Side-chain swaps in a minibinder against an HTH-type transcriptional regulator

The binder covers a largely helical, hydrophobic surface of an HTH-type transcriptional regulator from the Terrabacteria group. Leucines, methionines and aromatic residues make up much of this surface, with charged side chains scattered among them.

Target sequence: MNEKVLHMTAEQHAFVEDMGQLMTGWGIARNTGRIWGYLLLHQRPANLDEIAGELEIAKSGVSVATRQLVQLGLARGIGERGSRRLLYEALSDLEGIFAARNAGLMALLQTLRQGAEAAAAGVGKERLSAMATMVQEFVDMVPTLLRQLREMRDTPDRKKA

Starting binder, 86 residues: SDDDDESEERRAEVLESLRRMADRIADMIEELAAFIRELEEDVEDEEEDEDDEESEEAERLIDELKDVLRHLRIALLIIVSYLQNH

This is the structural model for those sequences.
């Protein structure tokens, strides 16, 4: 007796499948990627039954995949007062996603630098130093990345309006 | 009429900058994945001394690097999904 939630267009179906396939290249389950793509398109939180029905995934598989999305910081569970069902929505707060992981990046950077300083001269030391430099480069890139993504969000494509 | 042209030029500049960052992040992902693979091979070659603390520290480093690799991949995915919608 669940209401139909979203009639996706062919383009939206293709987006969901593309996200699923893209994530498998990175070792993330295809259905986890499909669910995240669905949540990005869905303008309101969705429960497990809605996700399962729309994407034709067993409810137990949806439960596992949504938990994985929460662990990755890509979605959150929302409880409602007077209800025992959880709703899920995609997290699109880019600043929050990157800020939550920034301390881990800084800790890794320090670990790599300490390892490079302790290593004997040679290929191992050079590789640790190069990796530390790469991680530092990414850390330095994040503020510009966030600013530009925010700028694109705040300046919508006028040709589509 | 002229403000629309300047807004479109700025938008194009931002899209190009995002594309360059995405390309660089993709390269970082490949480099980090290769580095993790090498560390895993080194740990397997040292299995003869499996009980020392050095092996356990290397595996913890590998796990931390895998978390960072996942973070880079999520960042790239977000940028690419944005570029595909614009």
């Amino acid at each position: 007796m669940n209401e139909k939630v979203l009639h996706m267009t062919a383009e939206q179906h293709a987006f969901v499948e593309d996200m699923g396939q893209l994530m498998t290249g990175w070792g993330i389950a295809r259905n986890t990627g499909r669910i995240w793509g669905y949540l990005l398109l869905h303008q309101r939180p969705a429960n497990l039954d809605e996700i399962a029905g729309e994407l034709e995934i067993a409810k137990s598989g949806v439960s596992v995949a949504t938990r994985q999305l929460v662990q990755l910081g890509l979605a959150r569970g929302i409880g409602e007062r007077g209800s025992r069902r959880l709703l899920y929505e995609a997290l699109s707060d880019l600043e929050g996603i990157f800020a939550a992981r920034n301390a881990g990046l800084m800790a890794l950077l320090q670990t790599l630098r300490q390892g490079a300083e302790a290593a004997a001269a040679g290929v191992g030391k050079e590789r640790l130093s190069a990796m530390a430099t790469m991680v530092q480069e990414f850390v330095d890139m994040v503020p510009t990345l966030l600013r530009q993504l925010r700028e694109m969000r705040d300046t919508p494509d006028r040709k589509k309006a | 009429s002229d403000d629309d042209d300047e807004s479109e030029e700025r938008r194009a500049e931002v899209l190009e900058s995002l594309r360059r960052m995405a390309d660089r992040i993709a390269d970082m992902i490949e480099e980090l994945a290769a580095f993790i693979r090498e560390l895993e091979e080194d740990v397997e070659d040292e299995e003869e001394d499996e009980d020392d603390e050095e092996s356990e520290e290397a595996e913890r480093l590998i796990d931390e690097l895998k978390d960072v690799l996942r973070h880079l991949r999520i960042a790239l995915l977000i940028i690419v999904s944005y570029l595909q919608n614009h």

The binder's first helix runs along the target from Arg127 to Met152. Its second helix meets a patch that includes the target's Trp26, Leu74, Phe98 and Leu108, and both helices touch Phe138. All structures are models, and every gain, loss or tie in binding is computed rather than measured. Each round alters the working design, meaning the best one so far.

Round 1 makes the swaps M28L and A34G, and predicted binding is sharply reduced. In the first helix, Met28 lies against the target's Met134, Glu137 and Phe138, whereas leucine reaches Met134 and Val135, and the binder shifts position. Gly34 only grazes the target's Arg127. Shorter reach at 28 or a helix loosened by glycine could be responsible.

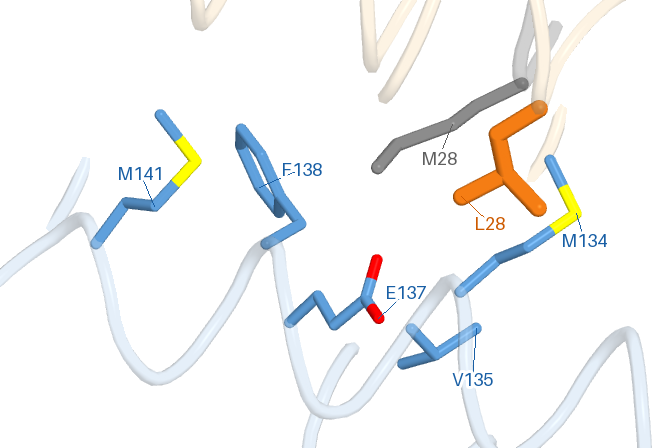
M28L beside the target's Met134, Val135, Glu137 and Phe138, with the old side chain gray, the new one orange and target residues blue. Dashes in these pictures mark polar contacts in a single prediction; the text follows the consensus of the predictions, so the two can differ.

With M21L and R73L, round 2 comes out far behind in the prediction. Met21 of the first helix had rested on the target's Met141, Thr144 and Leu145, and Arg73 of the second on Trp26. The variant has no reliable placement on the target. Branched leucine may fit poorly where flexible methionine lay, though the pair cannot separate the two effects.

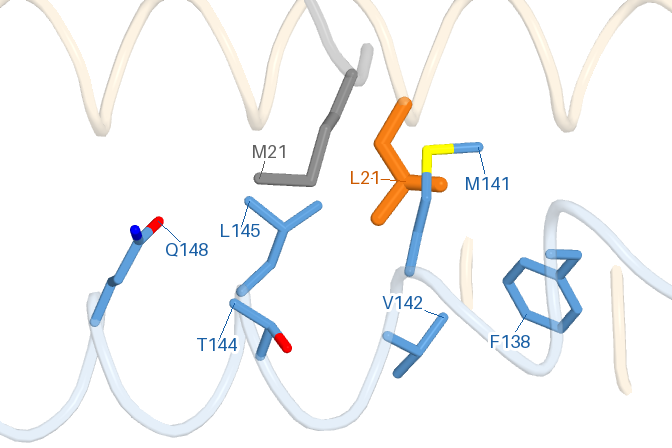
M21L with the target's Met141, Thr144 and Leu145.

Round 3 combines L18D and E31R, and the modelled interface deteriorates severely. Leu18 had packed against the target's Gln148 and Leu149, and Glu31 against Met134, but no dependable complex now emerges. Burying aspartate beside a leucine is probably costly, and the charge reversal at 31 may add to the damage.

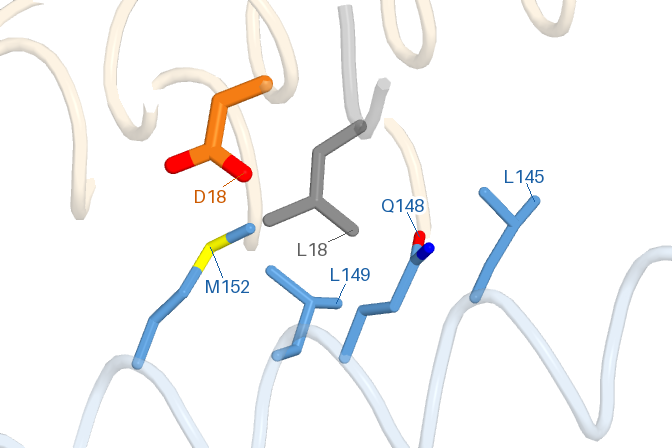
L18D near the target's Leu145, Gln148, Leu149 and Met152.

In round 4, R10K and V14I leave predicted binding essentially unchanged. Lys10 gives up the salt bridge that arginine made with the target's Glu151. Ile14 keeps valine's contacts with Gln148 and Met152 and adds Glu151, while the binder's Arg11 gains a hydrogen bond to the backbone of target Thr155. Either the bridge matters little or the gains offset it. The starting sequence remains the working design.

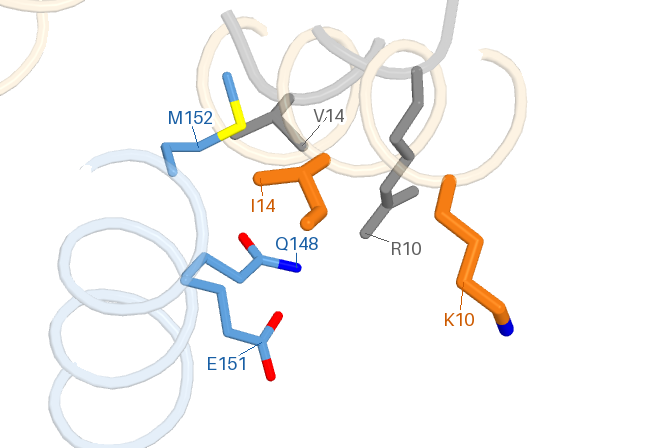
V14I and R10K with the target's Gln148, Glu151 and Met152.

Round 5 introduces I74A and H86S and comes out ahead in the prediction. In the second helix, Ile74 touches the target's Leu72 and Leu74, and alanine keeps only Leu74. At the binder's tip, histidine's contact with target Met152 gives way to a hydrogen bond between the Ser86 backbone and target Lys160. The Arg11 bond to Thr155 appears here too. A smaller residue at 74 may let the helix settle more comfortably, but neither swap is tested alone. Both enter the working design.

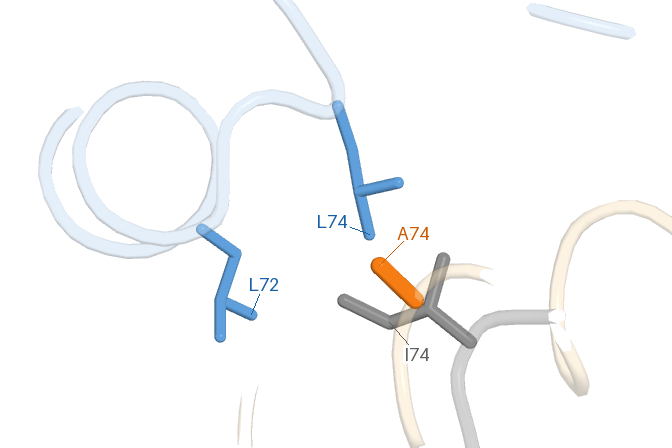
I74A facing the target's Leu72 and Leu74.

After L18H and M28I in round 6, predicted binding falls steeply. The model cannot place the binder with confidence, so nothing identifiable replaces the packing of Leu18 on the target's Leu149 or of Met28 on Phe138. Histidine brings polarity to a greasy site, and isoleucine, like the leucine tried earlier, lacks methionine's reach. Either could explain the loss.

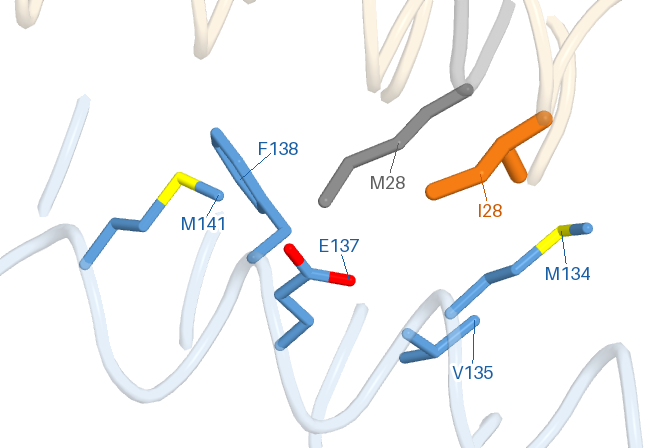
M28I among the target's Met134, Glu137 and Phe138.

Round 7 pairs R24L with E31F, and the modelled interface is much poorer. Arg24 lies on the target's Met141 and forms a salt bridge with Glu137. Leucine touches Glu137 and Phe138 but cannot pair with the charge. Phe31 extends from Met134 to the target's Arg127 and Ala130, yet the binder shifts, Arg11 loses its hydrogen bond, and the binder's Glu13 approaches the like-charged target Glu151. The added hydrophobic contact apparently cannot make up for the disturbed alignment.

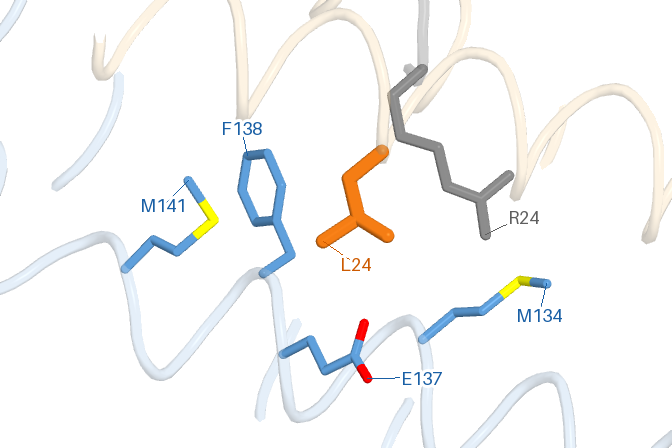
R24L alongside the target's Glu137, Phe138 and Met141.

The swaps of round 8, L18F and Y82F, put the design far behind in the prediction. Leu18 and Tyr82 sit on different helices but both touch the target's Leu149, with the tyrosine also meeting Met152 and Arg153. No credible arrangement is found for the variant. A ring at 18 may crowd this shared site, suggesting that shape matters as well as hydrophobicity, although the missing hydroxyl at 82 could contribute.

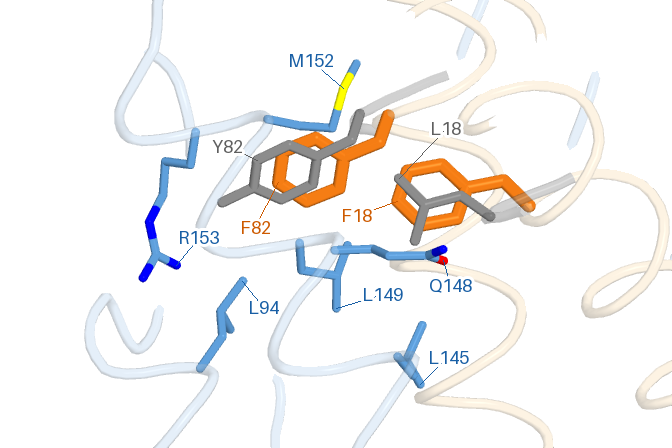
Y82F and L18F around the target's Leu145, Leu149, Met152 and Arg153.

For M21N and L77N in round 9, predicted binding is greatly reduced. Met21 had covered the target's Met141 and Leu145, while Leu77 of the second helix had met Met23 and Trp36. The binder's position is now uncertain. Both swaps put a short polar amide against nonpolar surface, where it probably finds little to replace its hydrogen bonds with water.

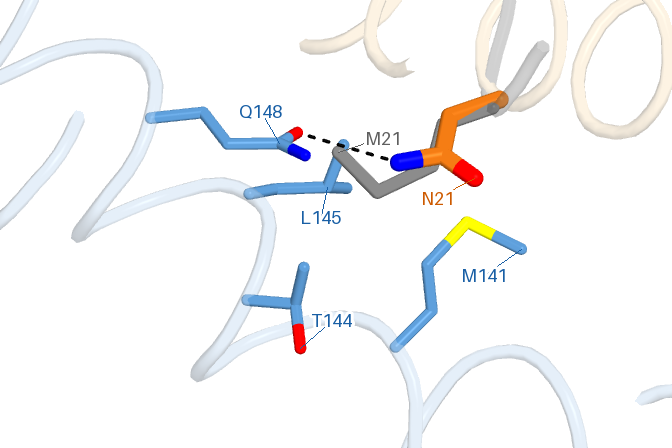
M21N next to the target's Met141, Thr144 and Leu145.

Round 10 tries I25S with E31R, and the modelled interface deteriorates badly, leaving no trustworthy complex. Ile25 had packed on the target's Phe138 and Met141, where serine would probably leave a gap. Arginine again replaces the glutamate beside target Met134, so the loss cannot be assigned to serine alone.

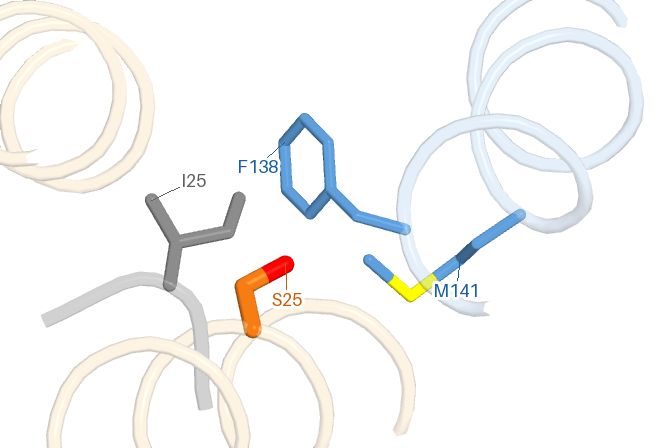
I25S with the target's Phe138 and Met141.

E8Y and E38M, in round 11, finish about level in the prediction and are not kept. Glu8 only brushes the target's Lys159, and tyrosine finds no lasting partner. Met38 lies against target Arg127 in place of glutamate's salt bridge. Some contacts elsewhere lapse, including the Ser86 hydrogen bond, suggesting that these interactions at the margins are dispensable.

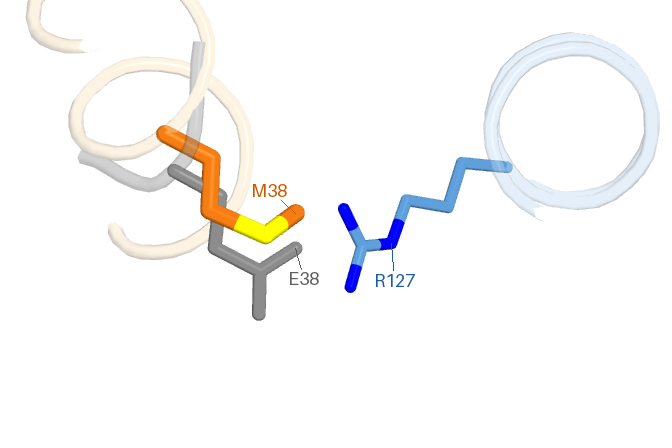
E38M beside the target's Arg127.

Round 12 brings R70N and L72F, and predicted binding is improved. Both positions in the second helix keep their partners: Asn70 touches the target's Leu72, and Phe72 packs on the target's Phe138. The Ser86 hydrogen bond disappears. The contacts alone do not explain the gain, though an aromatic ring may cover Phe138 better, and asparagine removes a long, charged side chain from beside a leucine. The pair is carried into the working design.

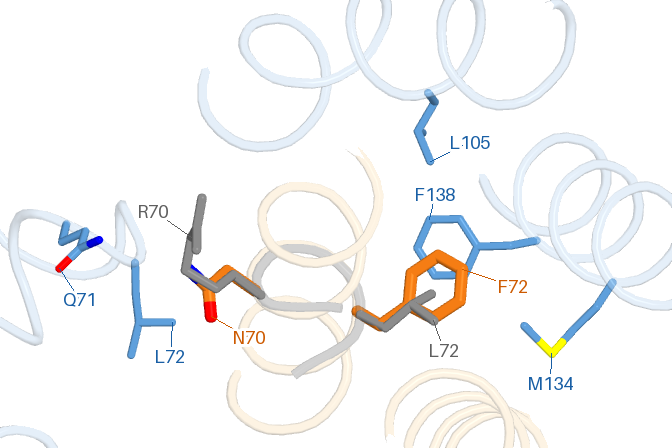
L72F and R70N with the target's Gln71, Leu72, Leu105 and Phe138.

With S7N and R73L in round 13, the modelled interface is no better or worse, and the working design stands. Position 7 has no stable contact before or after. Arg73 now only skims the target's Ile28, while leucine packs on Trp26 and Ile28 without evident benefit. This tolerance points toward M21L as the trouble in round 2, although the surrounding sequence has since changed.

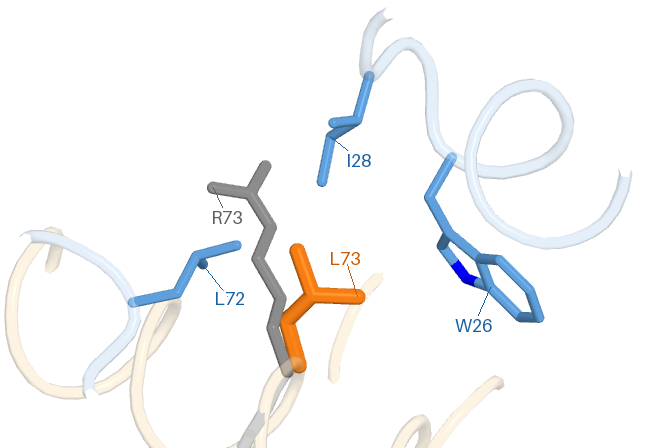
R73L near the target's Trp26 and Ile28.

Round 14, carrying R24Y and L77I, comes out well behind in the prediction, a large loss with no convincing placement of the binder. Tyrosine cannot reproduce the salt bridge from Arg24 to the target's Glu137. Leu77 had fitted among the target's Met23, Trp36 and Leu74, where isoleucine's branch near the backbone may sit awkwardly. The two effects remain entangled.

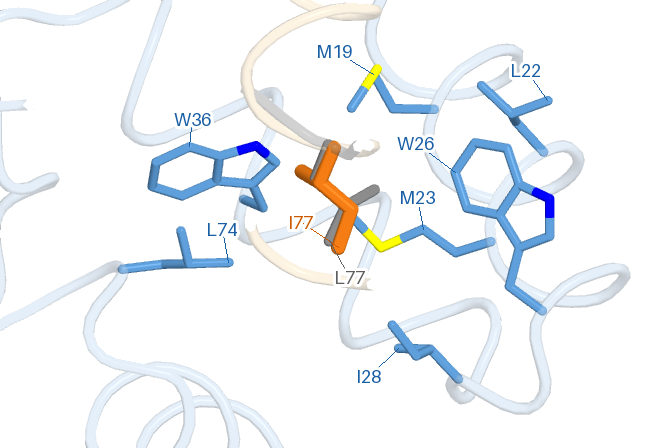
L77I among the target's Met23, Trp26, Trp36 and Leu74.

In round 15, L32F and E38I leave predicted binding about where it was, and neither is adopted. Leu32 makes slight contact with the target's Met131 and Met134, whereas phenylalanine packs on both and on Val135. Ile38 trades the salt bridge with target Arg127 for nonpolar contact. As in round 11, that bridge seems replaceable, and extra packing brings no net gain.

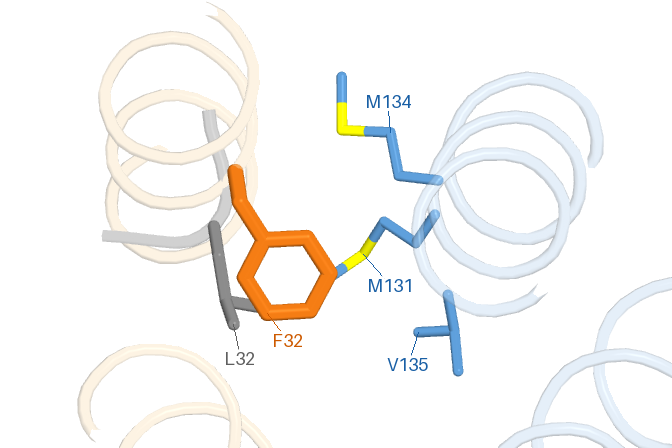
L32F against the target's Met131, Met134 and Val135.

Round 16 makes R10N and I25W, and predicted binding drops heavily. Arg10 had paired with the target's Glu151 and Ile25 had packed on Phe138 and Met141, but the variant cannot be positioned reliably. Since round 4 tolerates losing that salt bridge, the likelier cause is tryptophan overfilling the space at 25.

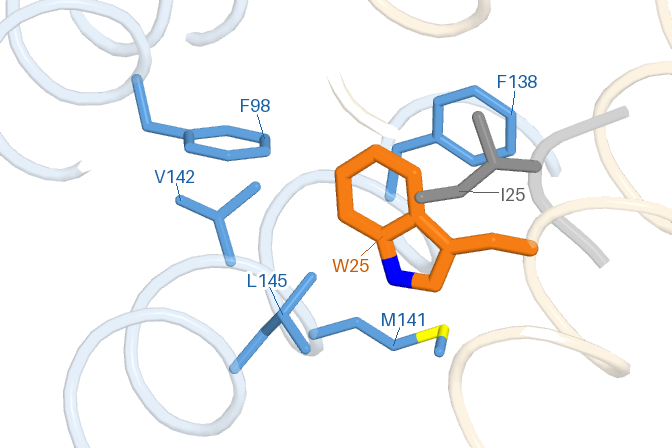
I25W with the target's Phe98, Phe138, Met141 and Leu145.

The best design overall is that of round 12, carrying R70N, L72F, I74A and H86S. It is ahead of the start in the prediction, and its interface is modelled with confidence.

Final sequence: SDDDDESEERRAEVLESLRRMADRIADMIEELAAFIRELEEDVEDEEEDEDDEESEEAERLIDELKDVLNHFRAALLIIVSYLQNS

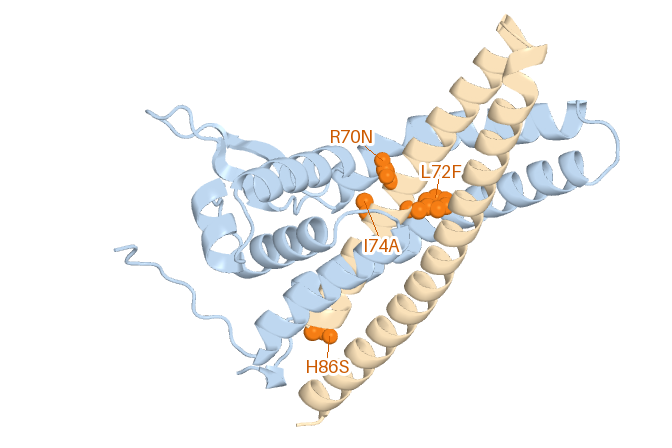
The whole final complex, with the target pale blue, the binder pale orange and side chains that differ from the start as orange spheres.

The predictions favor a binder that keeps a closely fitted hydrophobic stripe of Leu18, Met21, Ile25 and Met28 along the target from Met134 to Leu149, with Arg24 opposite the target's Glu137. On the second helix they favor retaining Leu77 against the target's Met23 and Trp36, and Tyr82 by Leu149. The improvements come with a small Ala74 facing target Leu74, paired with Ser86, and an aromatic Phe72 on target Phe138, paired with Asn70. Because all swaps come in pairs, these preferences are inferences.

Binder positions 7, 8, 10, 14, 32, 38 and 73 accept some change without predicted gain. The predictions argue against polar residues, bulky rings or even similar-sized substitutes in the hydrophobic stripe, and against giving up the positive charge at 24. Replacing Glu31 also warrants caution, since every variant that does so is far behind in the prediction.